Researcher: The target is UDP-3-O-[3-hydroxymyristoyl] glucosamine N-acyltransferase from Bacteroidota, possibly just one domain: MVIEDHVDIGAACTIDRGVTADTRIGYGSKLDNQIQIGHDTVLGKKCLIASQAGIAGCVVVEDEVVIWGQAGVKSGITIAKGTELFAQSGLGHSTDANKAYFGSPAGEAREKFKELAYIRKIPEILKSIKK

The starting design is an antibody Fv: VH: EVQLQQSGAELVRPGASVKLSCTASGFTSKNYIMHWVKQRPEQGLEWIGRIVSVTGATRYAPKFQDKATITADTSSNTAYLQLSSLTSEDTAVYYCTRYYYRGNKLEEYWGQGTTLTVSS VL: DIQMTQTTSSLSASLGDRVTISCRASQDINNILNWYQQKPDGTVKLLIYYATTLASGVPSRFSGSGSGTDYSLTISNLEQEDIATYFCQQALVLPSTFGGGTKLEIK

Predicted starting complex, target first:
């Protein structure tokens, strides 16, 4: 595990050591309280990780990324330079640079279940529109 | 009571530099982003750039990359906008804004604005 | 850069009216859109973020709607204090960009 200069790490953070490579926290990055950093994850320079964010294993977080509080990041993805992940969002895929990402907070359950049901019908719908 | 207090109006000559300030009070969050915004009557609002409070990381709009420098002094809760090589196109009102999350709610506040006049 | 367009630059309405202000983005901005109120004295306040979420302390007569490239701010029961210029802003991609503004007057 490597922690570079001018890194701040808040209370009750958990940082898993590397399995195949070092877990790293880059120069000038600031971690608030109760943050999880998964194994083999690399944080770049000057990242802000706000309270209760969870970053899974084998994630690459490039320089100057902002991850707001209670956000989650799936394992194995790259968060491109200058990405901003909004509070309580869940990120499941790699990002483009200098973009904001927002995953919806919980919505009314009935409406959310309708959305899932519509998604399951996409293959059937595609068949009906083929010529 | 949260407040962003900007420095007073400036009258400066072309070619000079100026440093505008924005001082925060009443805020308890240490994690925030400060933005600077330029307003001219015919061109509306233009985003200049931002600074992340605790890291000092900055981002600029391309047209301001060689014009503006954003800095912060966390001990005095003050952010600065320095504008160089001033021309009449820099005559505008300049706003600072500050945003952060309290839980999942976004909180954003604006300063009162600083009028900059560039005149020979 | 993502261009934000407010085609109505000026709008007059009576007290108590329902007013809708439109904003269009040059590409899909995924509801990462803010609405601001600028009073005649220059004071600026966030009204709406995430296209539909009301900011703290903002009266419920303000609401936001829209998706994709087309967004709206609605003011119901127009009050004298609502005399202002209203701006939309996309915050999806840096550099962030603003609409040209819609000035609202009470006749």
């Amino acid at each position: 595990m490597v922690i570079e200069d001018h890194v701040d790490i808040g209370a009750a953070c958990t940082i898993d050591r590397g399995v195949t490579a070092d877990t790293r926290i880059g120069y000038g990055s600031k971690l608030d309280n109760q943050i999880q950093i998964g194994h083999d994850t690399v944080l770049g320079k000057k990242c802000l990780i706000a309270s209760q964010a969870g970053i899974a294993g084998c994630v690459v977080v490039e320089d100057e990324v902002v991850i707001w509080g209670q956000a989650g990041v799936k394992s194995g993805i790259t968060i491109a330079k200058g990405t901003e992940l909004f509070a309580q969002s869940g990120l499941g895929h790699s990002t483009d640079a200098n973009k904001a990402y927002f995953g919806s907070p919980a919505g009314e359950a009935r409406e959310k279940f309708k959305e899932l049901a519509y998604i399951r019908k996409i293959p059937e719908i595609l068949k009906s529109i083929k010529k | 009571e949260v407040q962003l207090q900007q420095s007073g109006a400036e009258l400066v000559r072309p070619g000079a530099s100026v440093k505008l300030s924005c001082t925060a009070s009443g805020f308890t969050s240490k994690n925030y982003i400060m933005h600077w915004v330029k307003q001219r009557p015919e061109q509306g609002l233009e985003w200049i750039g931002r600074i992340v409070s605790v890291t000092g990381a900055t981002r600029y709009a391309p047209k301001f990359q060689d014009k503006a420098t954003i800095t912060a002094d966390t001990s005095s809760n003050t952010a600065y906008l320095q504008l160089s090589s001033l021309t009449s196109e820099d005559t505008a009102v300049y706003y600072c804004t500050r945003y952060y999350y309290r839980g999942n709610k976004l909180e954003e506040y604006w300063g009162q604005g600083t009028t900059l006049t560039v005149s020979s | 850069d993502i261009q934000m367009t407010q085609t109505t630059s000026s709008l007059s309405a009576s007290l108590g009216d329902r007013v809708t202000i439109s904003c269009r983005a040059s590409q899909d901005i995924n509801n990462i859109l803010n609405w601001y109120q600028q009073k005649p004295d220059g004071t600026v306040k966030l009204l709406i973020y995430y296209a539909t979420t009301l900011a703290s302390g903002v009266p419920s007569r303000f609401s936001g709607s829209g998706s994709g490239t087309d967004y709206s701010l609605t003011i119901s029961n127009l009050e004298q204090e609502d005399i202002a210029t209203y701006f939309c802003q996309q915050a999806l991609v840096l550099p962030s960009t603003f609409g040209g503004g819609t000035k609202l007057e009470i006749k």

With each chain numbered sequentially, how does it sit?

Modeller: All structures and binding outcomes here are computed, not measured. The Fv lies across target loops. Heavy-chain K30, R50 and R59 form salt bridges with target D32, E84 and E64 respectively. Heavy-chain V52 and T55 rest on target L48, and heavy-chain Y101 covers target W68, F86 and A87. Light-chain L92 and L94 make backbone hydrogen bonds with target A100 and N98.

Researcher: Taking that as the baseline, is the binder worse after heavy-chain V54R and Y101F?

Modeller: No, it is predicted to bind better. Valine touches only target K30, whereas arginine also reaches target L48 and forms a salt bridge with D8. Phenylalanine keeps tyrosine's contacts without the hydroxyl. The new charge pair is a plausible cause, though the changes come together. Both enter the baseline.

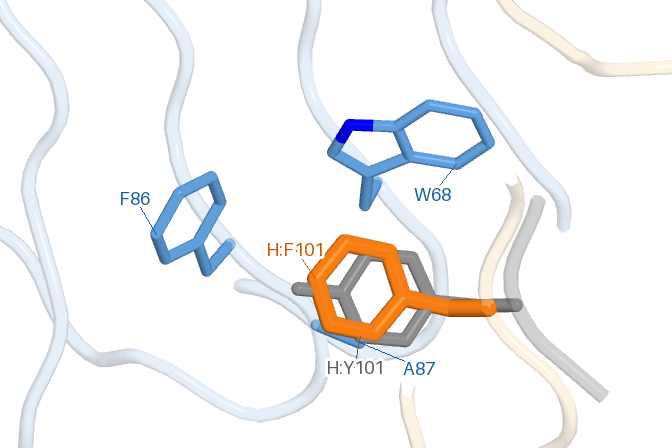
Heavy-chain Y101F, old side chain gray and new orange, with target W68, F86 and A87 in blue. In every panel, a dashed line is a polar contact in that particular model; only those that persist from model to model count as bonds in the text.

Researcher: Tell me whether heavy-chain I33V and Y100R leave binding better or worse.

Modeller: Worse, by prediction. The shorter valine keeps target W68 but loses V66, and arginine replaces an aromatic ring against W68. Heavy-chain R50 also loses its salt bridge to target E84. Thinner hydrophobic packing may be responsible. The baseline stays.

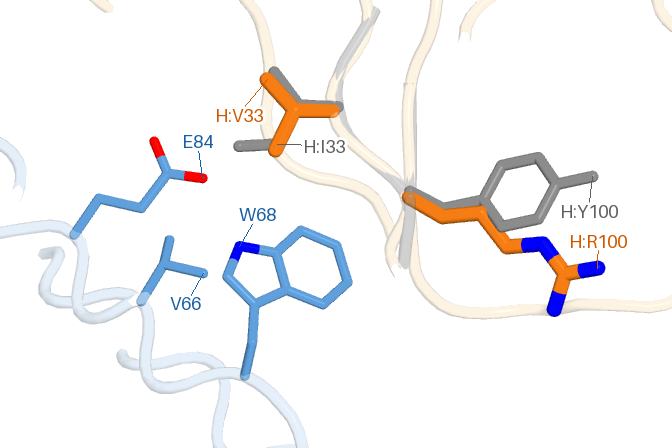
Heavy-chain I33V and Y100R with target V66, W68 and E84.

Researcher: Is the binder improved by heavy-chain R50F and S53E?

Modeller: It appears not; predicted binding is about equal, so neither is kept. The bridge to target E84 goes, and neither new side chain settles against the target. That suggests the bridge is dispensable.

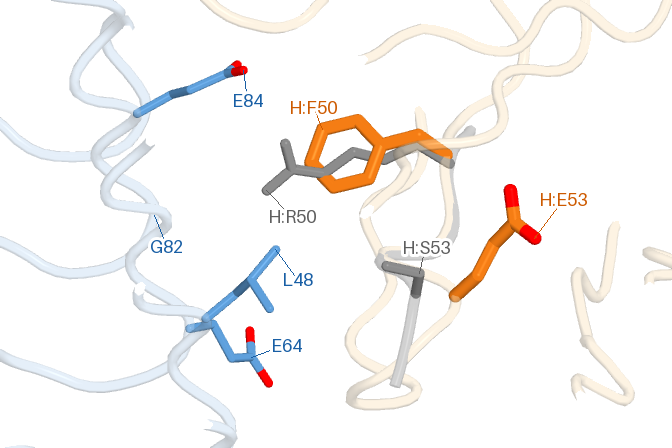
Heavy-chain R50F and S53E with target L48, E64 and E84.

Researcher: Do light-chain I32V and Y50N weaken binding?

Modeller: No, modelled binding looks unaffected. Position 32 shifts from target A100 to F86 and F102, and asparagine meets those same rings as tyrosine does, so an aromatic partner seems optional there. The baseline stands.

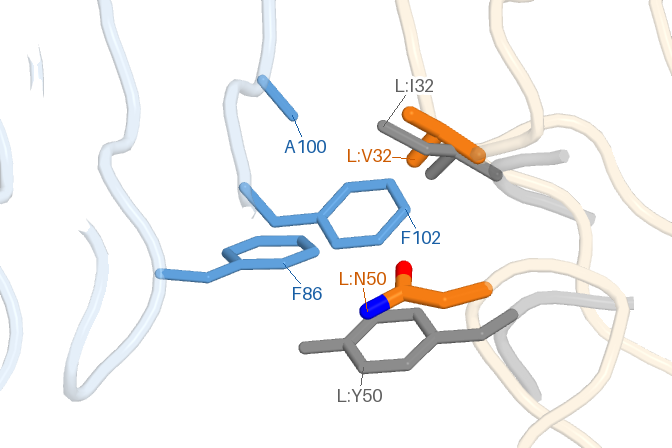
Light-chain I32V and Y50N with target F86, A100 and F102.

Researcher: Would heavy-chain T55Y and F101W make the binder better?

Modeller: Probably not; the prediction is far worse, and both are dropped. In the baseline, threonine fits against target K30, K46 and L48, and phenylalanine against W68, F86 and A87. Larger side chains may crowd either site, but the variant cannot be placed reliably.

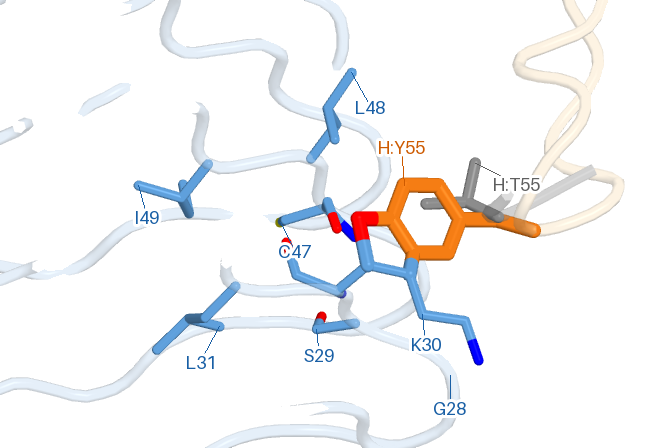
Heavy-chain T55Y with target G28, K30 and L48.

Researcher: Is the binder worse after heavy-chain T55Y with A57E?

Modeller: Yes, it is predicted to bind far worse, again with no dependable placement. Tyrosine is common to both rounds, making its bulk a suspect, but glutamate also replaces an alanine lying against target K46 and E64, and E64 could repel it. Neither is kept.

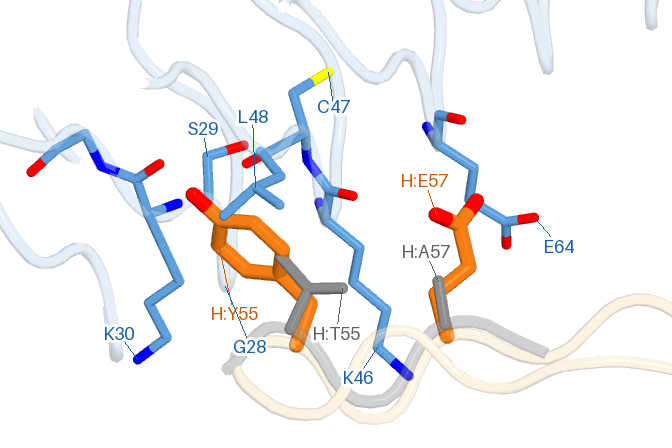
Heavy-chain T55Y and A57E, laid onto the baseline pose, with target K30, K46, L48 and E64.

Researcher: Do heavy-chain R54G and Y99E leave binding better or worse?

Modeller: Worse, as computed. Glycine gives up target D8 and L48 and only grazes K30. Glutamate replaces tyrosine's hydrogen bond to target E84 with a nearby like charge. Either could hurt, and the baseline stays.

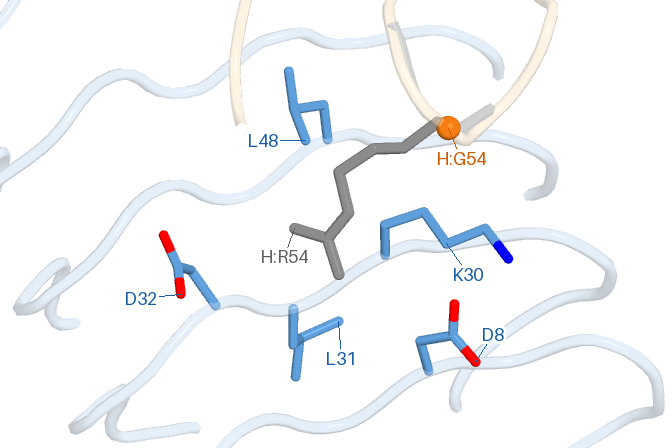
Heavy-chain R54G with target D8, K30 and L48.

Researcher: Is the binder improved by heavy-chain R54E and light-chain Y50H?

Modeller: It appears not; predicted binding worsens. Histidine retains the packing on target F86 and F102, while glutamate puts a negative charge beside target D8. Turning attraction into repulsion seems the likelier cause. Both are discarded.

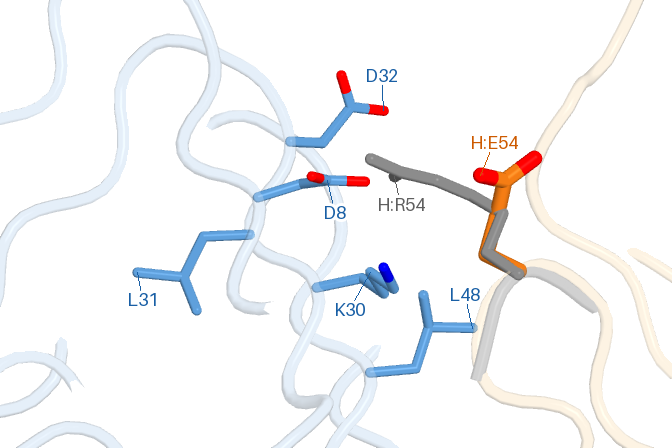
Heavy-chain R54E with target D8, K30 and L48.

Researcher: Do light-chain L92Y and V93L weaken binding?

Modeller: No, they are predicted to strengthen it. Tyrosine preserves the backbone bond to target A100 and adds packing on K99, while leucine extends valine's contact with target K99 to N98. Fuller coverage of this loop may help. Both join the baseline.

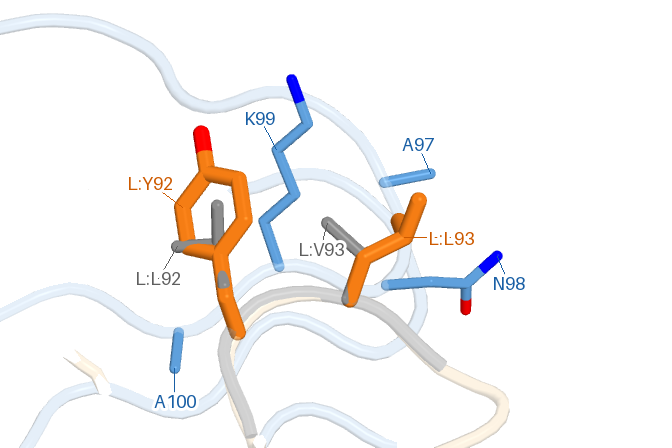
Light-chain L92Y and V93L with target N98, K99 and A100.

Researcher: Is the binder worse than this new baseline after heavy-chain R54N and Y99H?

Modeller: Yes, it is expected to bind worse. Histidine still hydrogen-bonds to target E84, but the short, neutral asparagine keeps only target K30, losing D8 and L48. That points toward the missing arginine. The baseline holds.

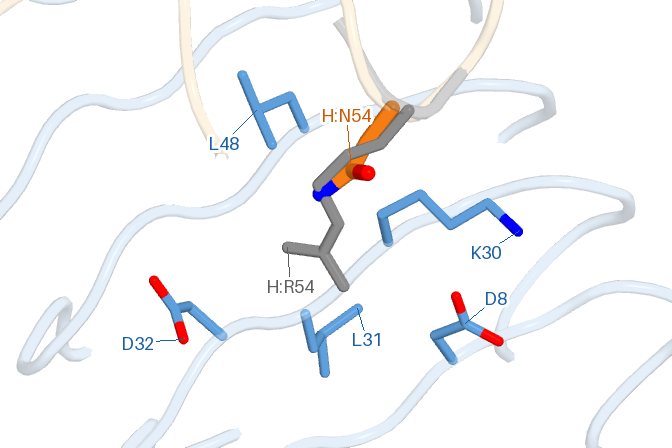
Heavy-chain R54N with target D8, K30 and L48.

Researcher: Tell me whether heavy-chain R54G and F101Y leave binding better or worse.

Modeller: Worse in the model, so neither stays. Tyrosine covers the same target residues as phenylalanine, though heavy-chain Y100 slips off target W68. Glycine again forfeits target D8 and L48, probably the larger loss.

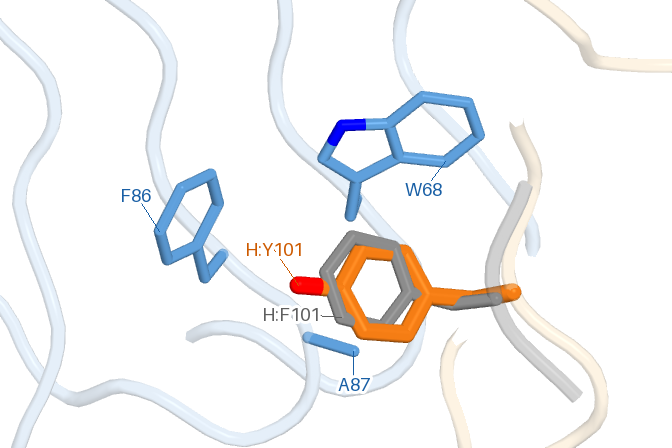
Heavy-chain F101Y with target W68, F86 and A87.

Researcher: Is the binder improved by heavy-chain R54V and Y99S?

Modeller: It appears not; computed binding worsens. Valine touches target K30 but cannot pair with D8, and serine loses the hydrogen bond to target E84, merely brushing W68. Heavy-chain V52 also leaves target V66. Each loss may contribute, and the baseline stays.

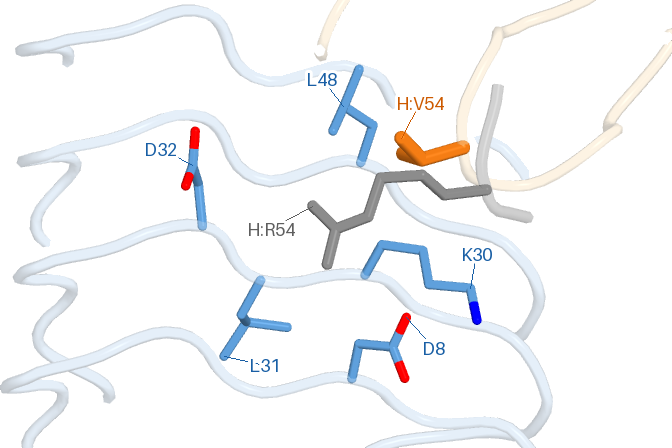
Heavy-chain R54V with target D8, K30 and L48.

Researcher: Do light-chain Y92S and L93T weaken binding?

Modeller: No, predicted binding looks unaffected, and the baseline is retained. The backbone bond to target A100 survives, as does position 93's contact with target K99. The extra packing from tyrosine and leucine disappears at no evident cost, so those contacts alone don't explain the earlier gain.

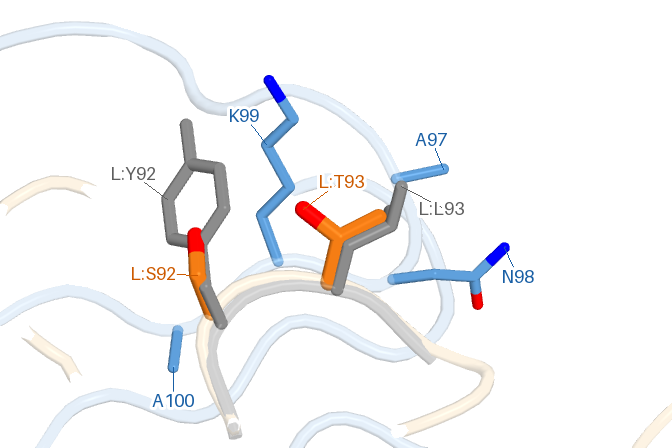
Light-chain Y92S and L93T with target N98, K99 and A100.

Researcher: Would heavy-chain I33R and R54W make the binder better?

Modeller: Probably not; it is modelled as far worse, with no trustworthy bound arrangement. Arginine brings length and charge where isoleucine lies on target W68, and tryptophan cannot form the salt bridge to target D8. Either might disrupt the fit. Neither is kept.

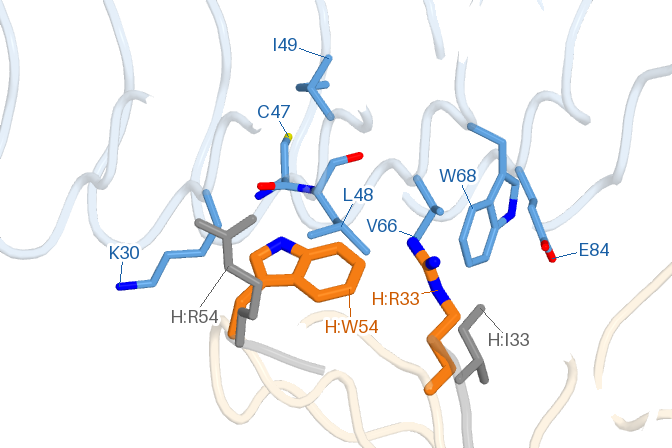
Heavy-chain I33R and R54W, laid onto the baseline pose, with target K30, L48, V66 and W68.

Researcher: Is the binder worse after heavy-chain T58V and light-chain Y50F?

Modeller: No, it is predicted to bind about the same. Valine, like threonine, only skims target E64. Phenylalanine still rests on target F86 and F102, so the hydroxyl seems unnecessary. The baseline stands.

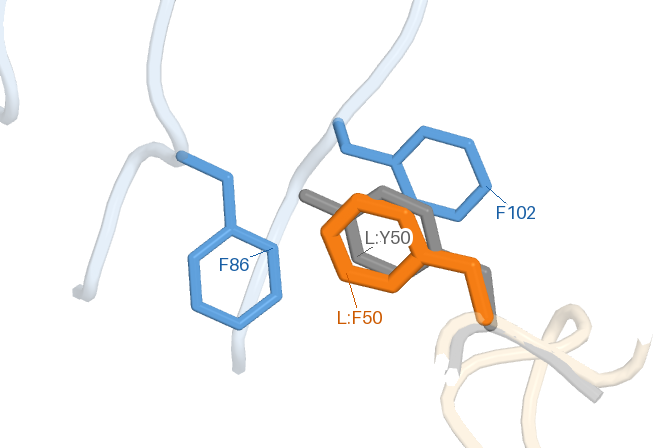
Light-chain Y50F with target F86 and F102.

Researcher: Do heavy-chain K30R and V52R leave binding better or worse?

Modeller: Far worse, by prediction, and the placement is too uncertain to read contacts. Arginine could in principle preserve lysine's pairing with target D32. Replacing a compact valine against hydrophobic target L48 and V66 seems harder to accommodate, though this round doesn't separate them. Both are dropped.

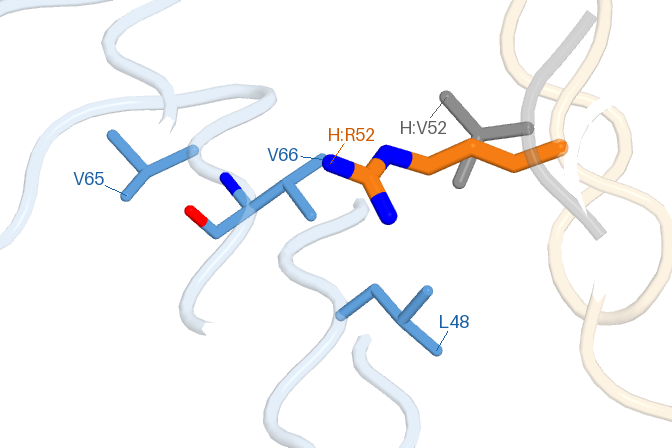
Heavy-chain V52R, laid onto the baseline pose, with target L48, V65 and V66.

Researcher: Is the binder improved by heavy-chain Y32L and F101D?

Modeller: It appears not; predicted binding is far worse, so neither is kept. Leucine loses only a glancing contact with target W68. Aspartate keeps W68 and hydrogen-bonds to the backbone of target A87, but loses F86. Heavy-chain V52 and N104 also leave target V66 and Q88. A small charged group probably suits this aromatic patch poorly.

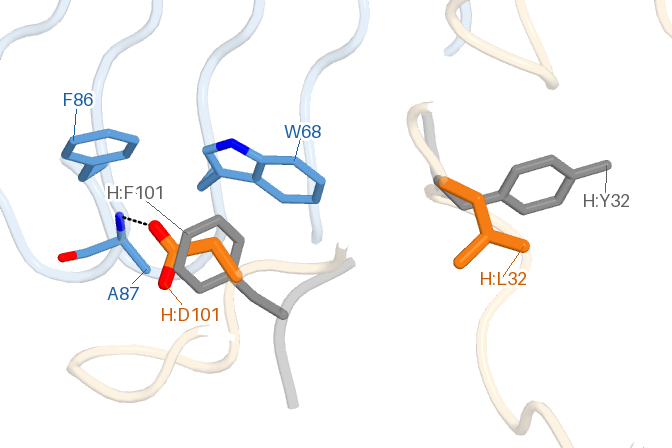
Heavy-chain F101D and Y32L with target W68, F86 and A87.

Researcher: Which design comes out best overall?

Modeller: The one carrying heavy-chain V54R and Y101F with light-chain L92Y and V93L. It is predicted to bind far better than the start, with a confidently modelled interface: VH: EVQLQQSGAELVRPGASVKLSCTASGFTSKNYIMHWVKQRPEQGLEWIGRIVSRTGATRYAPKFQDKATITADTSSNTAYLQLSSLTSEDTAVYYCTRYYFRGNKLEEYWGQGTTLTVSS VL: DIQMTQTTSSLSASLGDRVTISCRASQDINNILNWYQQKPDGTVKLLIYYATTLASGVPSRFSGSGSGTDYSLTISNLEQEDIATYFCQQAYLLPSTFGGGTKLEIK

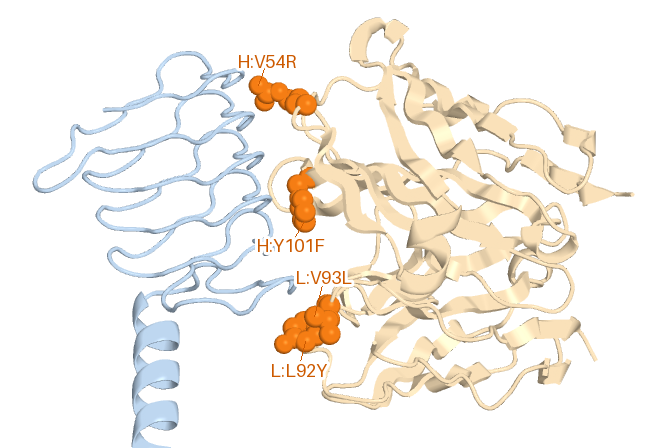
The final complex, target pale blue and binder pale orange, with side chains that differ from the start as orange spheres.

Researcher: What does this target want from a binder?

Modeller: The changes come in pairs, so single-position lessons are inferences. On the heavy chain, the predictions favor arginine at 54 to reach target D8, phenylalanine at 101 on target W68 and F86, and tyrosine at 99 to hydrogen-bond with target E84. They also favor keeping the compact, uncharged heavy-chain I33, V52, T55 and A57.

On the light chain, they favor backbone pairing from 92 and 94 to target A100 and N98. Tyrosine and leucine suit light-chain 92 and 93, although serine and threonine do about as well, and light-chain 32 and 50 tolerate some variety.

The predictions argue against bulk or charge at those compact heavy-chain positions, against giving up heavy-chain R54, and against acidic side chains facing target D8, E84 or the aromatic patch.